The target is the TrkA C-terminal domain-containing protein from Dinoroseobacter: MTLPETFPAGKVSGLDLPRDTRPVARIRDGVEALADPETELCPGDCLLLAGTPDALETAAKALKDA
The starting binder is a nanobody, numbered sequentially along the chain: QVQLQESGGGLVQAGGSLRLSCAASGNTDGIVAEGWYRQAPGKEREFVAGIYRGVLRLYADSVKGRFTISRDNAKNTVYLQMNSLKPEDTAVYYCAVRVRLEPDGDDREIYWGQGTQVTVSS

This is the structural model for those sequences.
Amino acid sequence: MTLPETFPAGKVSGLDLPRDTRPVARIRDGVEALADPETELCPGDCLLLAGTPDALETAAKALKDA
Amino acid sequence: QVQLQESGGGLVQAGGSLRLSCAASGNTDGIVAEGWYRQAPGKEREFVAGIYRGVLRLYADSVKGRFTISRDNAKNTVYLQMNSLKPEDTAVYYCAVRVRLEPDGDDREIYWGQGTQVTVSS
């Protein structure tokens, strides 16, 4: 899912996702990086999440408003 | 329209704690995001912490592990618990909310509080 233009740039470690979700990878300009705690997230990045279907939907809705 | 009232600021020694509150009133049903920003003299306003749809939290790197954002749904109040305060945390702290203009729309409006001063002395 794509991070909104309003997303405050920062590290994966600053992101406290809902239960039953976890960050997997950041995709920027077609390049994949592991979502390690030090990996930087910026507006327009694609963040790949893992989790249950309901948890993923909840997290995606919340991230769109970040 | 949404009105925001911040409270809880003040003067505290380094290593101390403060809890900021932001009470929202008015047409609060459309709030989709709540957050705290701060602005120190001579610097740009910066993001501190946010809660999104009540389920996702985000923290600036400089405050992660020291600050905790939370909300009380019954009171329409958002809190920022600030622990292990440093002189670098000195700033005016602003509460902000984003409100959905239409149930199915993508348009958002942002409302700001007037700010509360936090001063951390060494």
């Amino acid at each position: 899912m794509t991070l909104p233009e309003t997303f405050p740039a920062g590290k994966v470690s600053g992101l406290d996702l809902p239960r039953d979700t976890r960050p997997v990878a950041r995709i920027r300009d077609g390049v994949e990086a592991l979502a390690d705690p030090e990996t930087e997230l910026c507006p327009g990045d694609c963040l790949l999440l893992a989790g249950t279907p309901d948890a993923l939907e909840t997290a995606a809705k919340a991230l769109k408003d970040a | 329209q949404v009105q925001l009232q911040e409270s809880g600021g003040g003067l505290v020694q380094a290593g101390g704690s403060l809890r900021l509150s932001c009470a929202a009133s008015g047409n609060t049903d459309g709030i989709v995001a709540e957050g705290w920003y701060r602005q120190a003299p001579g610097k740009e306003r910066e993001f501190v912490a946010g809660i999104y749809r009540g389920v996702l939290r985000l923290y600036a790197d400089s405050v992660k592990g020291r600050f905790t954002i939370s909300r009380d749904n019954a009171k329409n109040t958002v809190y920022l618990q600030m622990n292990s305060l440093k002189p670098e945390d000195t700033a005016v702290y602003y509460c902000a909310v984003r409100v959905r203009l239409e149930p199915d729309g993508d348009d958002r409006e942002i409302y700001w509080g007037q700010g509360t001063q936090v001063t951390v002395s060494s």
Every structure and every verdict on binding below comes from computation, and no experiment stands behind any of them.

Relative to the working design, Arg108Gln makes the predicted interaction with the target much weaker. Arg108 lies in CDR3, where its positive charge forms a salt bridge with the target's Asp65. Glutamine is polar but uncharged, so it cannot replace that salt bridge, which probably explains much of the loss. The model no longer settles on a reliable placement of the binder, and the starting design remains the working design.

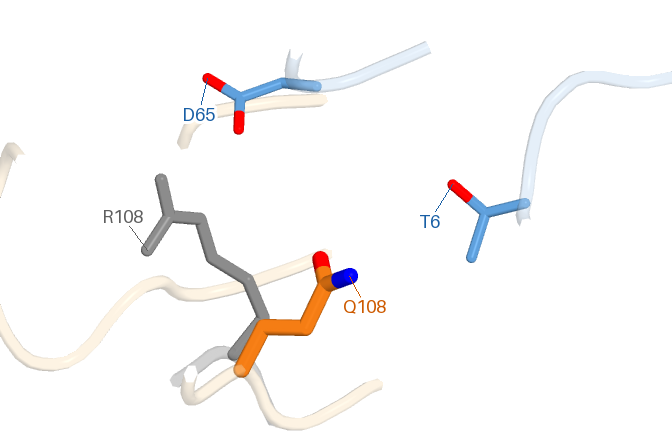
Close-up of Arg108Gln with the target's Thr6 and Asp65, the old side chain in gray, the new one in orange and the target's residues in blue. The close-ups each come from a single predicted structure, whose polar contacts are dashed; the text follows the consensus of the predictions, so the two can differ.

Applied to the working design, the CDR2 substitutions Arg53Thr, Arg57Gln and Tyr59Val together are predicted to disfavor binding strongly. Before the change, Arg53 packs against the target's Ala62 and forms a salt bridge with Asp65, while the backbones of Arg57 and Tyr59 hydrogen-bond to the backbones of Asp16 and Gly14. Threonine is short and neutral, so it likely cannot replace Arg53's contacts. No dependable pose emerges, however, and the three substitutions cannot be judged separately. The working design is unchanged.

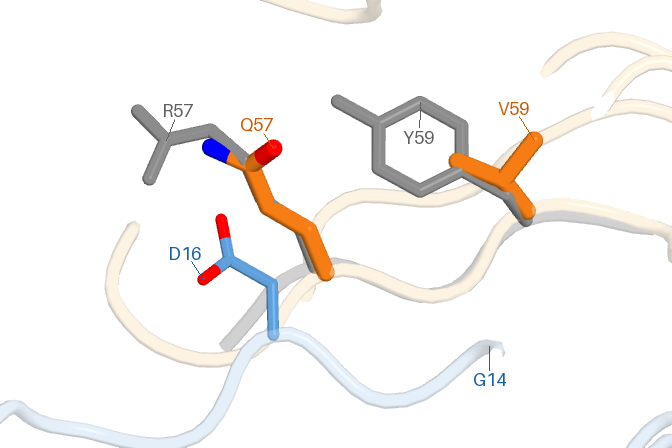
Close-up of Arg57Gln and Tyr59Val with the target's Gly14 and Asp16.

With Tyr52Arg, Arg53Trp and Tyr59Phe introduced together in CDR2, predicted target binding is enhanced. Arg52 keeps Tyr52's packing on the target's Ala62, Asp65 and Ala66, and its side chain adds hydrogen bonds to the backbone of the last two. Trp53 gives up the salt bridge with Asp65 but hydrogen-bonds to that residue and packs on Lys61 as well as Ala62. Phe59 keeps the backbone hydrogen bond to Gly14. A broad aromatic side chain at position 53 may compensate for the lost charge, though the gain belongs to the trio as a whole. All three substitutions are carried forward.

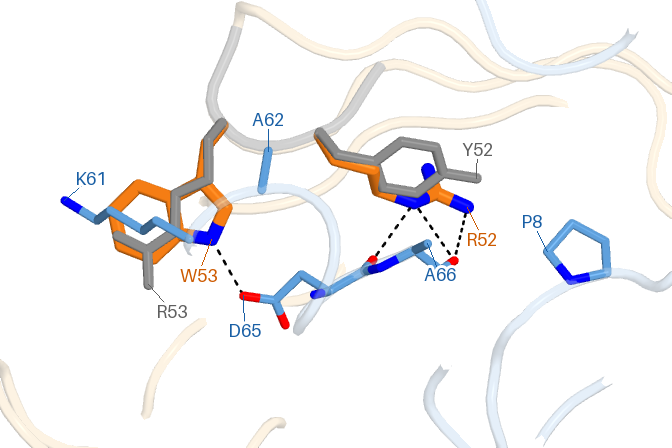
Close-up of Tyr52Arg and Arg53Trp with the target's Pro8, Lys61, Ala62, Asp65 and Ala66.

Relative to the working design, Leu56Val makes the predicted interaction with the target weaker. Leu56, in CDR2, packs on the target's Leu17, Ala62 and Leu63. Valine still reaches Leu17 and Ala62 and picks up Pro18, but it loses Leu63. Its shorter side chain probably fills this greasy patch less well. Leucine stays in the working design.

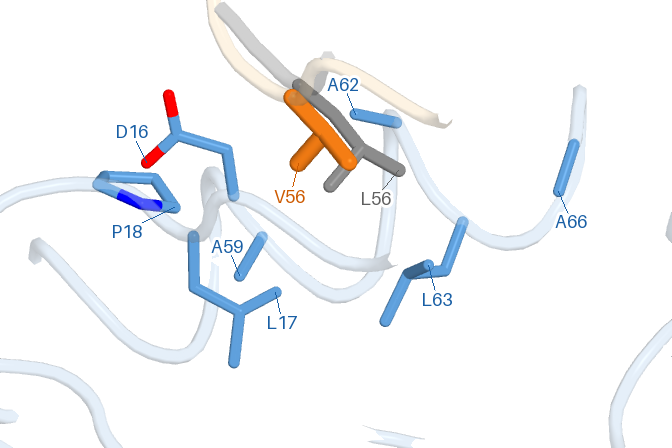
Close-up of Leu56Val with the target's Asp16, Leu17, Pro18, Ala59, Ala62, Leu63 and Ala66.

Applied to the working design, Val55Pro, Leu56Val and Leu58Ile together are predicted to disfavor binding strongly. All three replace nonpolar CDR2 side chains that rest on nonpolar parts of the target: Val55 on Pro18 and Thr58, Leu56 on Leu17, Ala62 and Leu63, and Leu58 on Pro8, Leu15 and Ala66. Leu56Val is already unfavorable alone, but the drop here is larger. With no trustworthy pose to inspect, the remainder cannot be assigned to either of the other substitutions. None is kept.

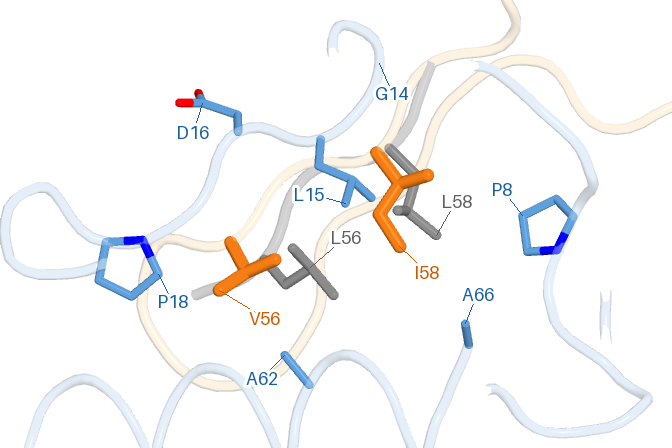
Close-up of Leu56Val and Leu58Ile with the target's Pro8, Gly14, Leu15, Asp16, Pro18, Ala62 and Ala66.

With Val32Asn in CDR1 and Trp53Ile and Phe59Thr in CDR2, predicted target binding is greatly diminished. Val32 only grazes the target's Asp65, so little contact is at stake there. Trp53 has more to lose: it packs on Lys61, Ala62 and Asp65 and hydrogen-bonds to Asp65. Isoleucine has no side-chain group that can make such a bond, a likely contributor to the loss. The prediction gives no firm placement, so the shares of the three remain unknown, and the working design stands.

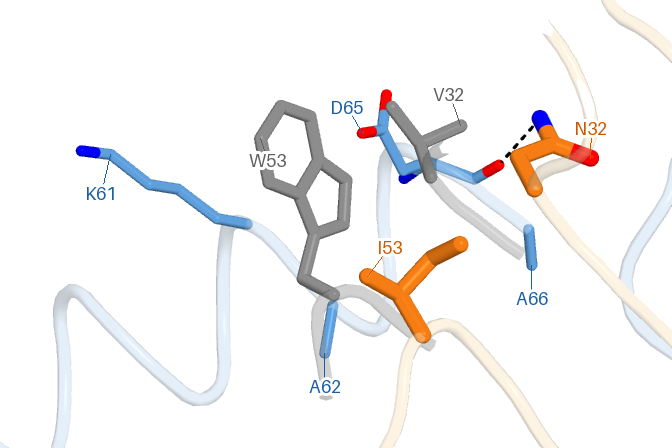
Close-up of Trp53Ile and Val32Asn with the target's Lys61, Ala62, Asp65 and Ala66.

Relative to the working design, Leu58Ile makes the predicted interaction with the target stronger. Isoleucine at this CDR2 position packs on the same target residues as leucine did: Pro8, Leu15 and Ala66. Elsewhere, Val32 regains its packing on Asp65, while Lys64 of the binder loses a hydrogen bond to the backbone of Ser13. The two side chains are equally greasy and differ only in branching, and the listed contacts do not explain the gain. Ile58 joins the working design.

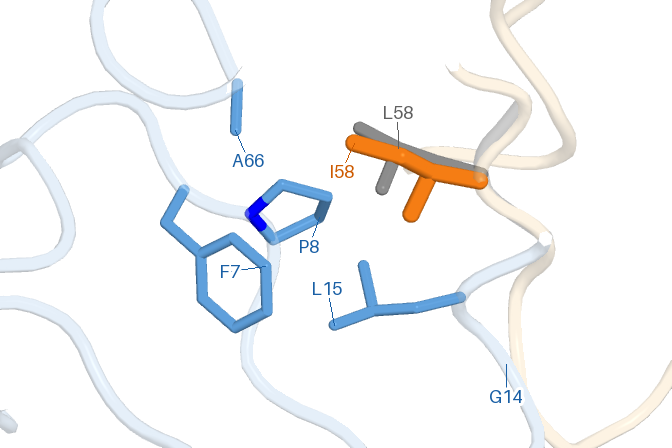
Close-up of Leu58Ile with the target's Phe7, Pro8, Gly14, Leu15 and Ala66.

Applied to the working design, Val32Trp, Leu56Val and Arg57Ala together are predicted to disfavor binding strongly. Val32 packs on the target's Asp65, Leu56 on Leu17, Ala62 and Leu63, and Arg57 on Asp16, to which its backbone also hydrogen-bonds. Alanine removes a positive side chain lying beside an acidic residue, which may add to the cost of shortening Leu56. The model finds no convincing pose, so the division of blame stays open. The working design is retained.

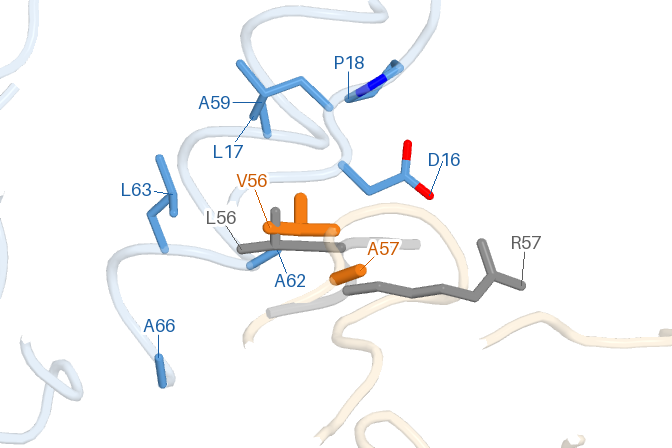
Close-up of Leu56Val and Arg57Ala with the target's Asp16, Leu17, Pro18, Ala59, Ala62, Leu63 and Ala66.

With Ile58Leu, Phe59Ile and Arg108Met introduced together, predicted target binding is greatly diminished. The first reverses a substitution that helped on its own. The second replaces an aromatic ring whose backbone hydrogen-bonds to the target's Gly14. The third removes the charge that pairs with Asp65, and because glutamine at 108 is also unfavorable, loss of that charge is a likely contributor. Once again no pose can be relied on, and the effects cannot be separated. The three are set aside.

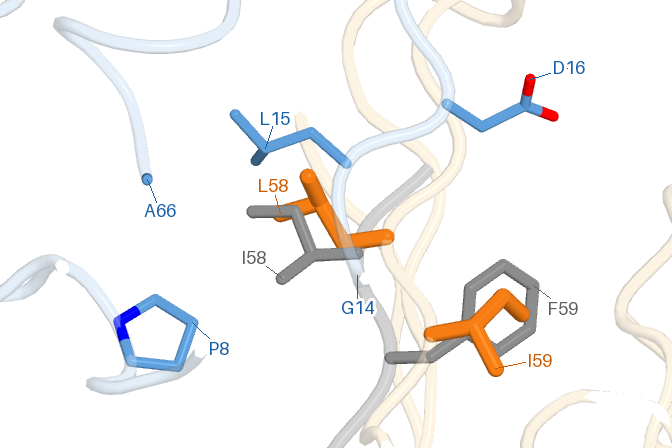
Close-up of Ile58Leu and Phe59Ile with the target's Pro8, Gly14, Leu15, Asp16 and Ala66.

Relative to the working design, which now carries Ile58, Leu56Val makes the predicted interaction with the target much weaker. Valine keeps the packing on Leu17 and Ala62 but again loses Leu63. Val32 also loses its contact with Asp65, and Val55 its contact with Pro18, while Lys64 gains packing and a backbone-directed hydrogen bond at Ser13. As before, the shorter side chain probably leaves the nonpolar patch less well covered. Leu56 remains.

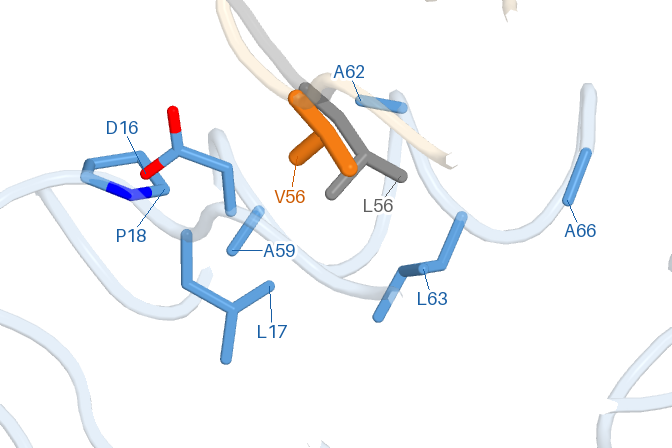
Close-up of Leu56Val, in the design carrying Ile58, with the target's Asp16, Leu17, Pro18, Ala59, Ala62, Leu63 and Ala66.

Applied to the working design, Arg52Lys, Arg57Tyr and Arg98Ala together are predicted to disfavor binding strongly. Arg52 packs on the target's Ala62, Asp65 and Ala66 and hydrogen-bonds to the backbone of the last two. Arg57 lies against Asp16, and Arg98, in CDR3, packs on Thr6 and hydrogen-bonds to the backbone of Asp65. Alanine's side chain cannot form a hydrogen bond, so that last contact must go. No secure pose shows what else changes, and the losses cannot be divided. The working design is kept.

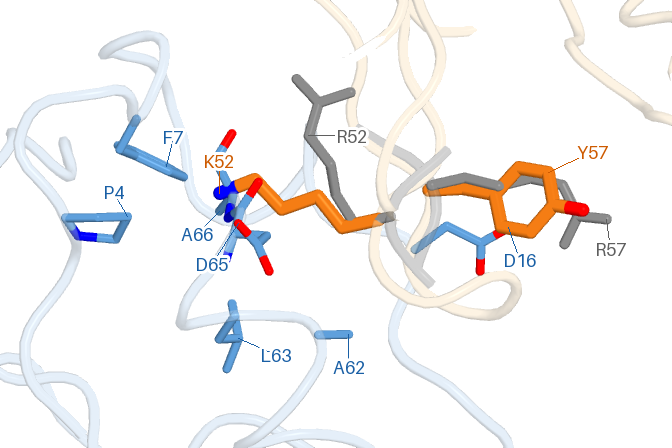
Close-up of Arg57Tyr and Arg52Lys, with the variant laid onto the earlier design's pose, and the target's Pro4, Phe7, Asp16, Ala62, Leu63, Asp65 and Ala66.

With Arg52Tyr in CDR2 and Arg98Lys and Ile110Thr in CDR3, predicted target binding is enhanced. Tyr52, the starting residue, returns and packs on the target's Ala62, Asp65 and Ala66, but without arginine's hydrogen bonds. Lys98 gives up packing on Thr6 yet keeps the hydrogen bond to the backbone of Asp65, as its basic side chain plausibly allows. Position 110 has no steady contact with the target before or after. Ile58 trades Ala66 for Phe7, and Val32 loses Asp65. This tally does not explain the gain, which is shared among the three. All are carried forward.

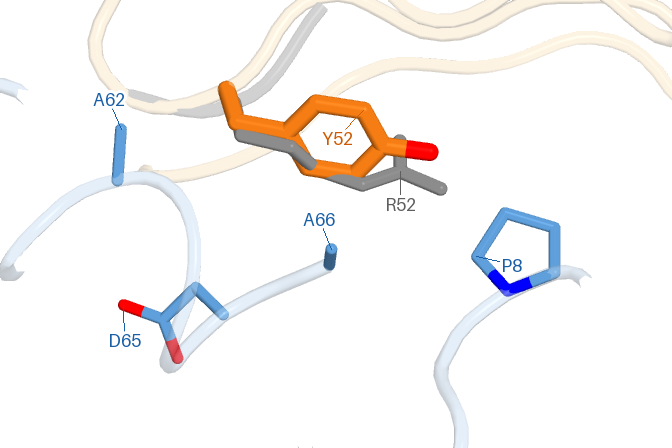
Close-up of Arg52Tyr with the target's Pro8, Ala62, Asp65 and Ala66.

Relative to the working design, Tyr52Ile makes the predicted interaction with the target much weaker. Isoleucine still packs on Ala62, Asp65 and Ala66. Val32 regains Asp65 and Lys98 adds a hydrogen bond to the backbone of Ala66, while the binder's Asp61 loses its packing on Gly10. So small a change in contacts does not account for so large a drop. Tyr52 stays.

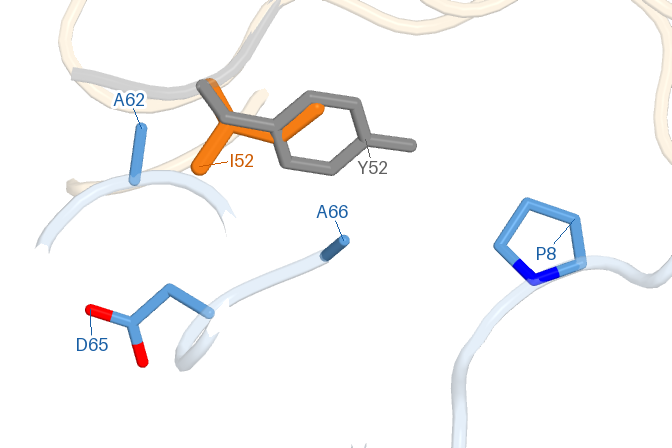
Close-up of Tyr52Ile with the target's Pro8, Ala62, Asp65 and Ala66.

Applied to the working design, Ile58Trp is predicted to disfavor binding strongly. Isoleucine packs on the target's Phe7, Pro8 and Leu15. Tryptophan touches all of these and also Gly10, Lys11, Gly14 and Leu41, and it hydrogen-bonds to the backbone of Pro8. More contact does not mean a better interface here; the side chain may simply be too bulky for the site. Ile58 is retained.

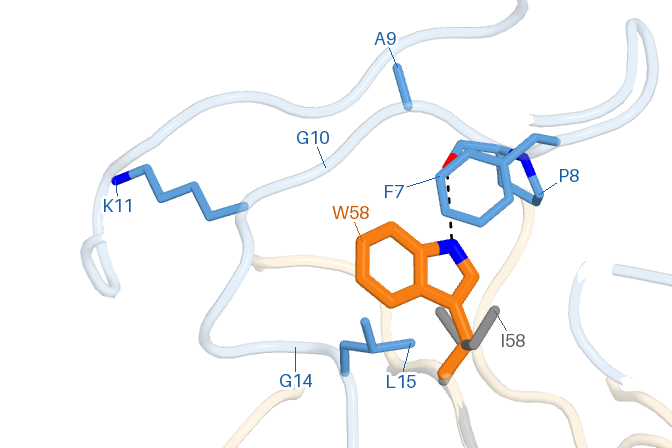
Close-up of Ile58Trp with the target's Phe7, Pro8, Ala9, Gly10, Lys11, Gly14 and Leu15.

With Val55Phe, Leu56Ile and Ile58Met introduced together in CDR2, predicted target binding is greatly diminished. The side chains stay nonpolar, but their sizes and shapes change at three neighboring contact points: Val55 on the target's Pro18 and Thr58, Leu56 on Leu17, Ala62 and Leu63, and Ile58 on Phe7, Pro8 and Leu15. This suggests that greasiness alone is not enough. The pose is too uncertain to show which change matters most, and the working design is unaltered.

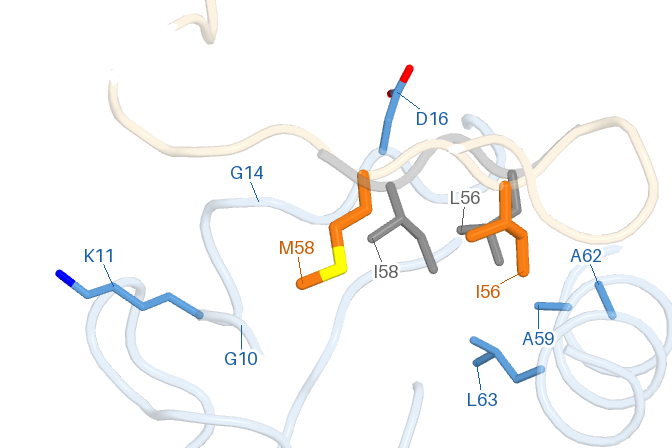
Close-up of Ile58Met and Leu56Ile with the target's Gly10, Lys11, Gly14, Asp16, Ala59, Ala62 and Leu63.

Relative to the working design, Leu56Asn makes the predicted interaction with the target much weaker. Asparagine is close to leucine in size but polar, and it would have to sit where leucine packs on Leu17, Ala62 and Leu63. Placing a polar group against that nonpolar surface is the likely cost. The model cannot place the variant with confidence, and Leu56 is kept.

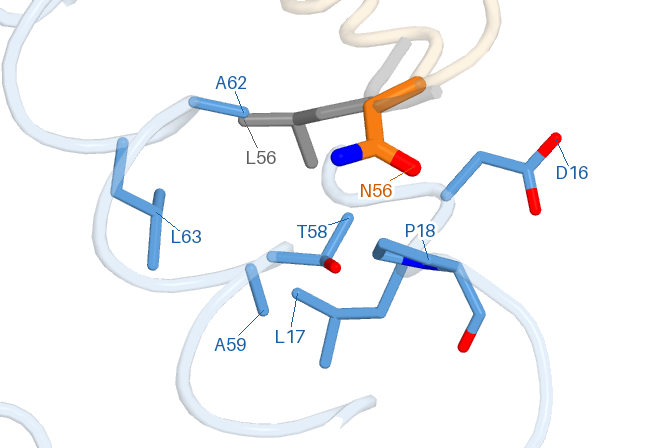
Close-up of Leu56Asn, with the variant laid onto the earlier design's pose, and the target's Asp16, Leu17, Pro18, Thr58, Ala59, Ala62 and Leu63.

Applied to the working design, Tyr52Trp is predicted to disfavor binding strongly. Tryptophan preserves the packing on Ala62, Asp65 and Ala66 and adds a hydrogen bond to the backbone of Asp65, while Leu56 gains contact with Leu15. On paper nothing is lost, so the contacts do not explain the result. Tyr52 remains in the working design.

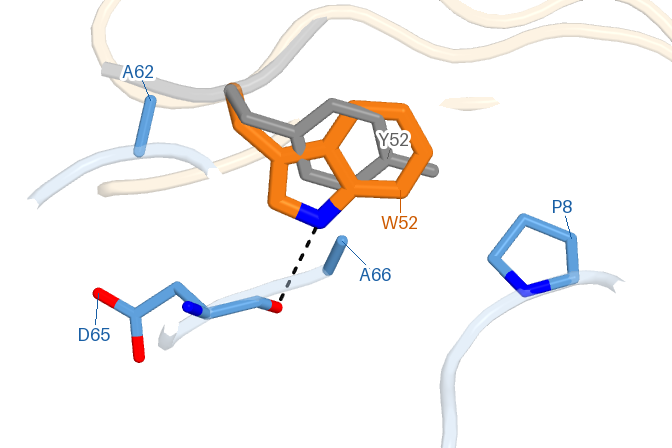
Close-up of Tyr52Trp with the target's Pro8, Ala62, Asp65 and Ala66.

The best design overall is therefore the one carrying Arg53Trp, Leu58Ile, Tyr59Phe, Arg98Lys and Ile110Thr, with Tyr52 as at the start. It is predicted to bind much more strongly than the starting design: QVQLQESGGGLVQAGGSLRLSCAASGNTDGIVAEGWYRQAPGKEREFVAGIYWGVLRIFADSVKGRFTISRDNAKNTVYLQMNSLKPEDTAVYYCAVKVRLEPDGDDRETYWGQGTQVTVSS

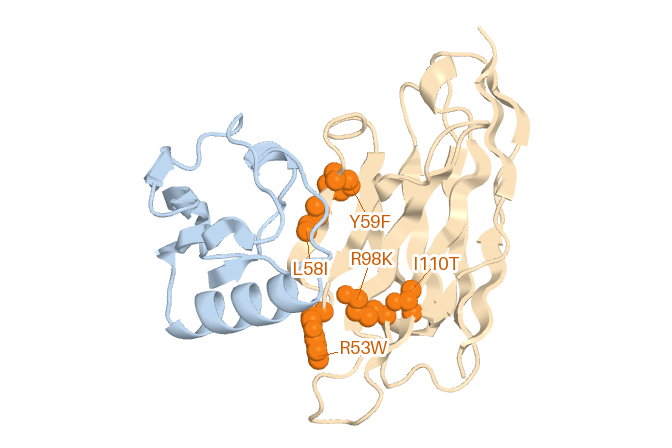
The whole final complex, with the target in pale blue, the binder in pale orange and the side chains that differ from the start as orange spheres.

What this target wants, as far as the predictions go, is a CDR2 that covers its nonpolar surface and basic CDR3 residues that hold Asp65 and its backbone. At position 56 they favor leucine against Leu17, Ala62 and Leu63; valine and asparagine each do worse alone. At 58 they favor isoleucine over leucine, and tryptophan is too much despite its extra contacts. At 52, tyrosine is preferred to isoleucine or tryptophan, although arginine served in an earlier working design.

Arg108 should keep its charge for Asp65, since glutamine alone is costly. Position 98 appears to suit a basic side chain that reaches the backbone of Asp65, but its substitutions were only tried in company. The same caution applies to Trp53, which packs on Lys61 and Ala62 and hydrogen-bonds to Asp65, and to Phe59, whose backbone bonds to Gly14. Arg57, beside Asp16, and Val55, on Pro18 and Thr58, are also best left alone, because every variant that changes them fares badly, though never in isolation.

The predictions advise against shortening Leu56 or making it polar, neutralizing Arg108, and judging a substitution by its number of contacts alone.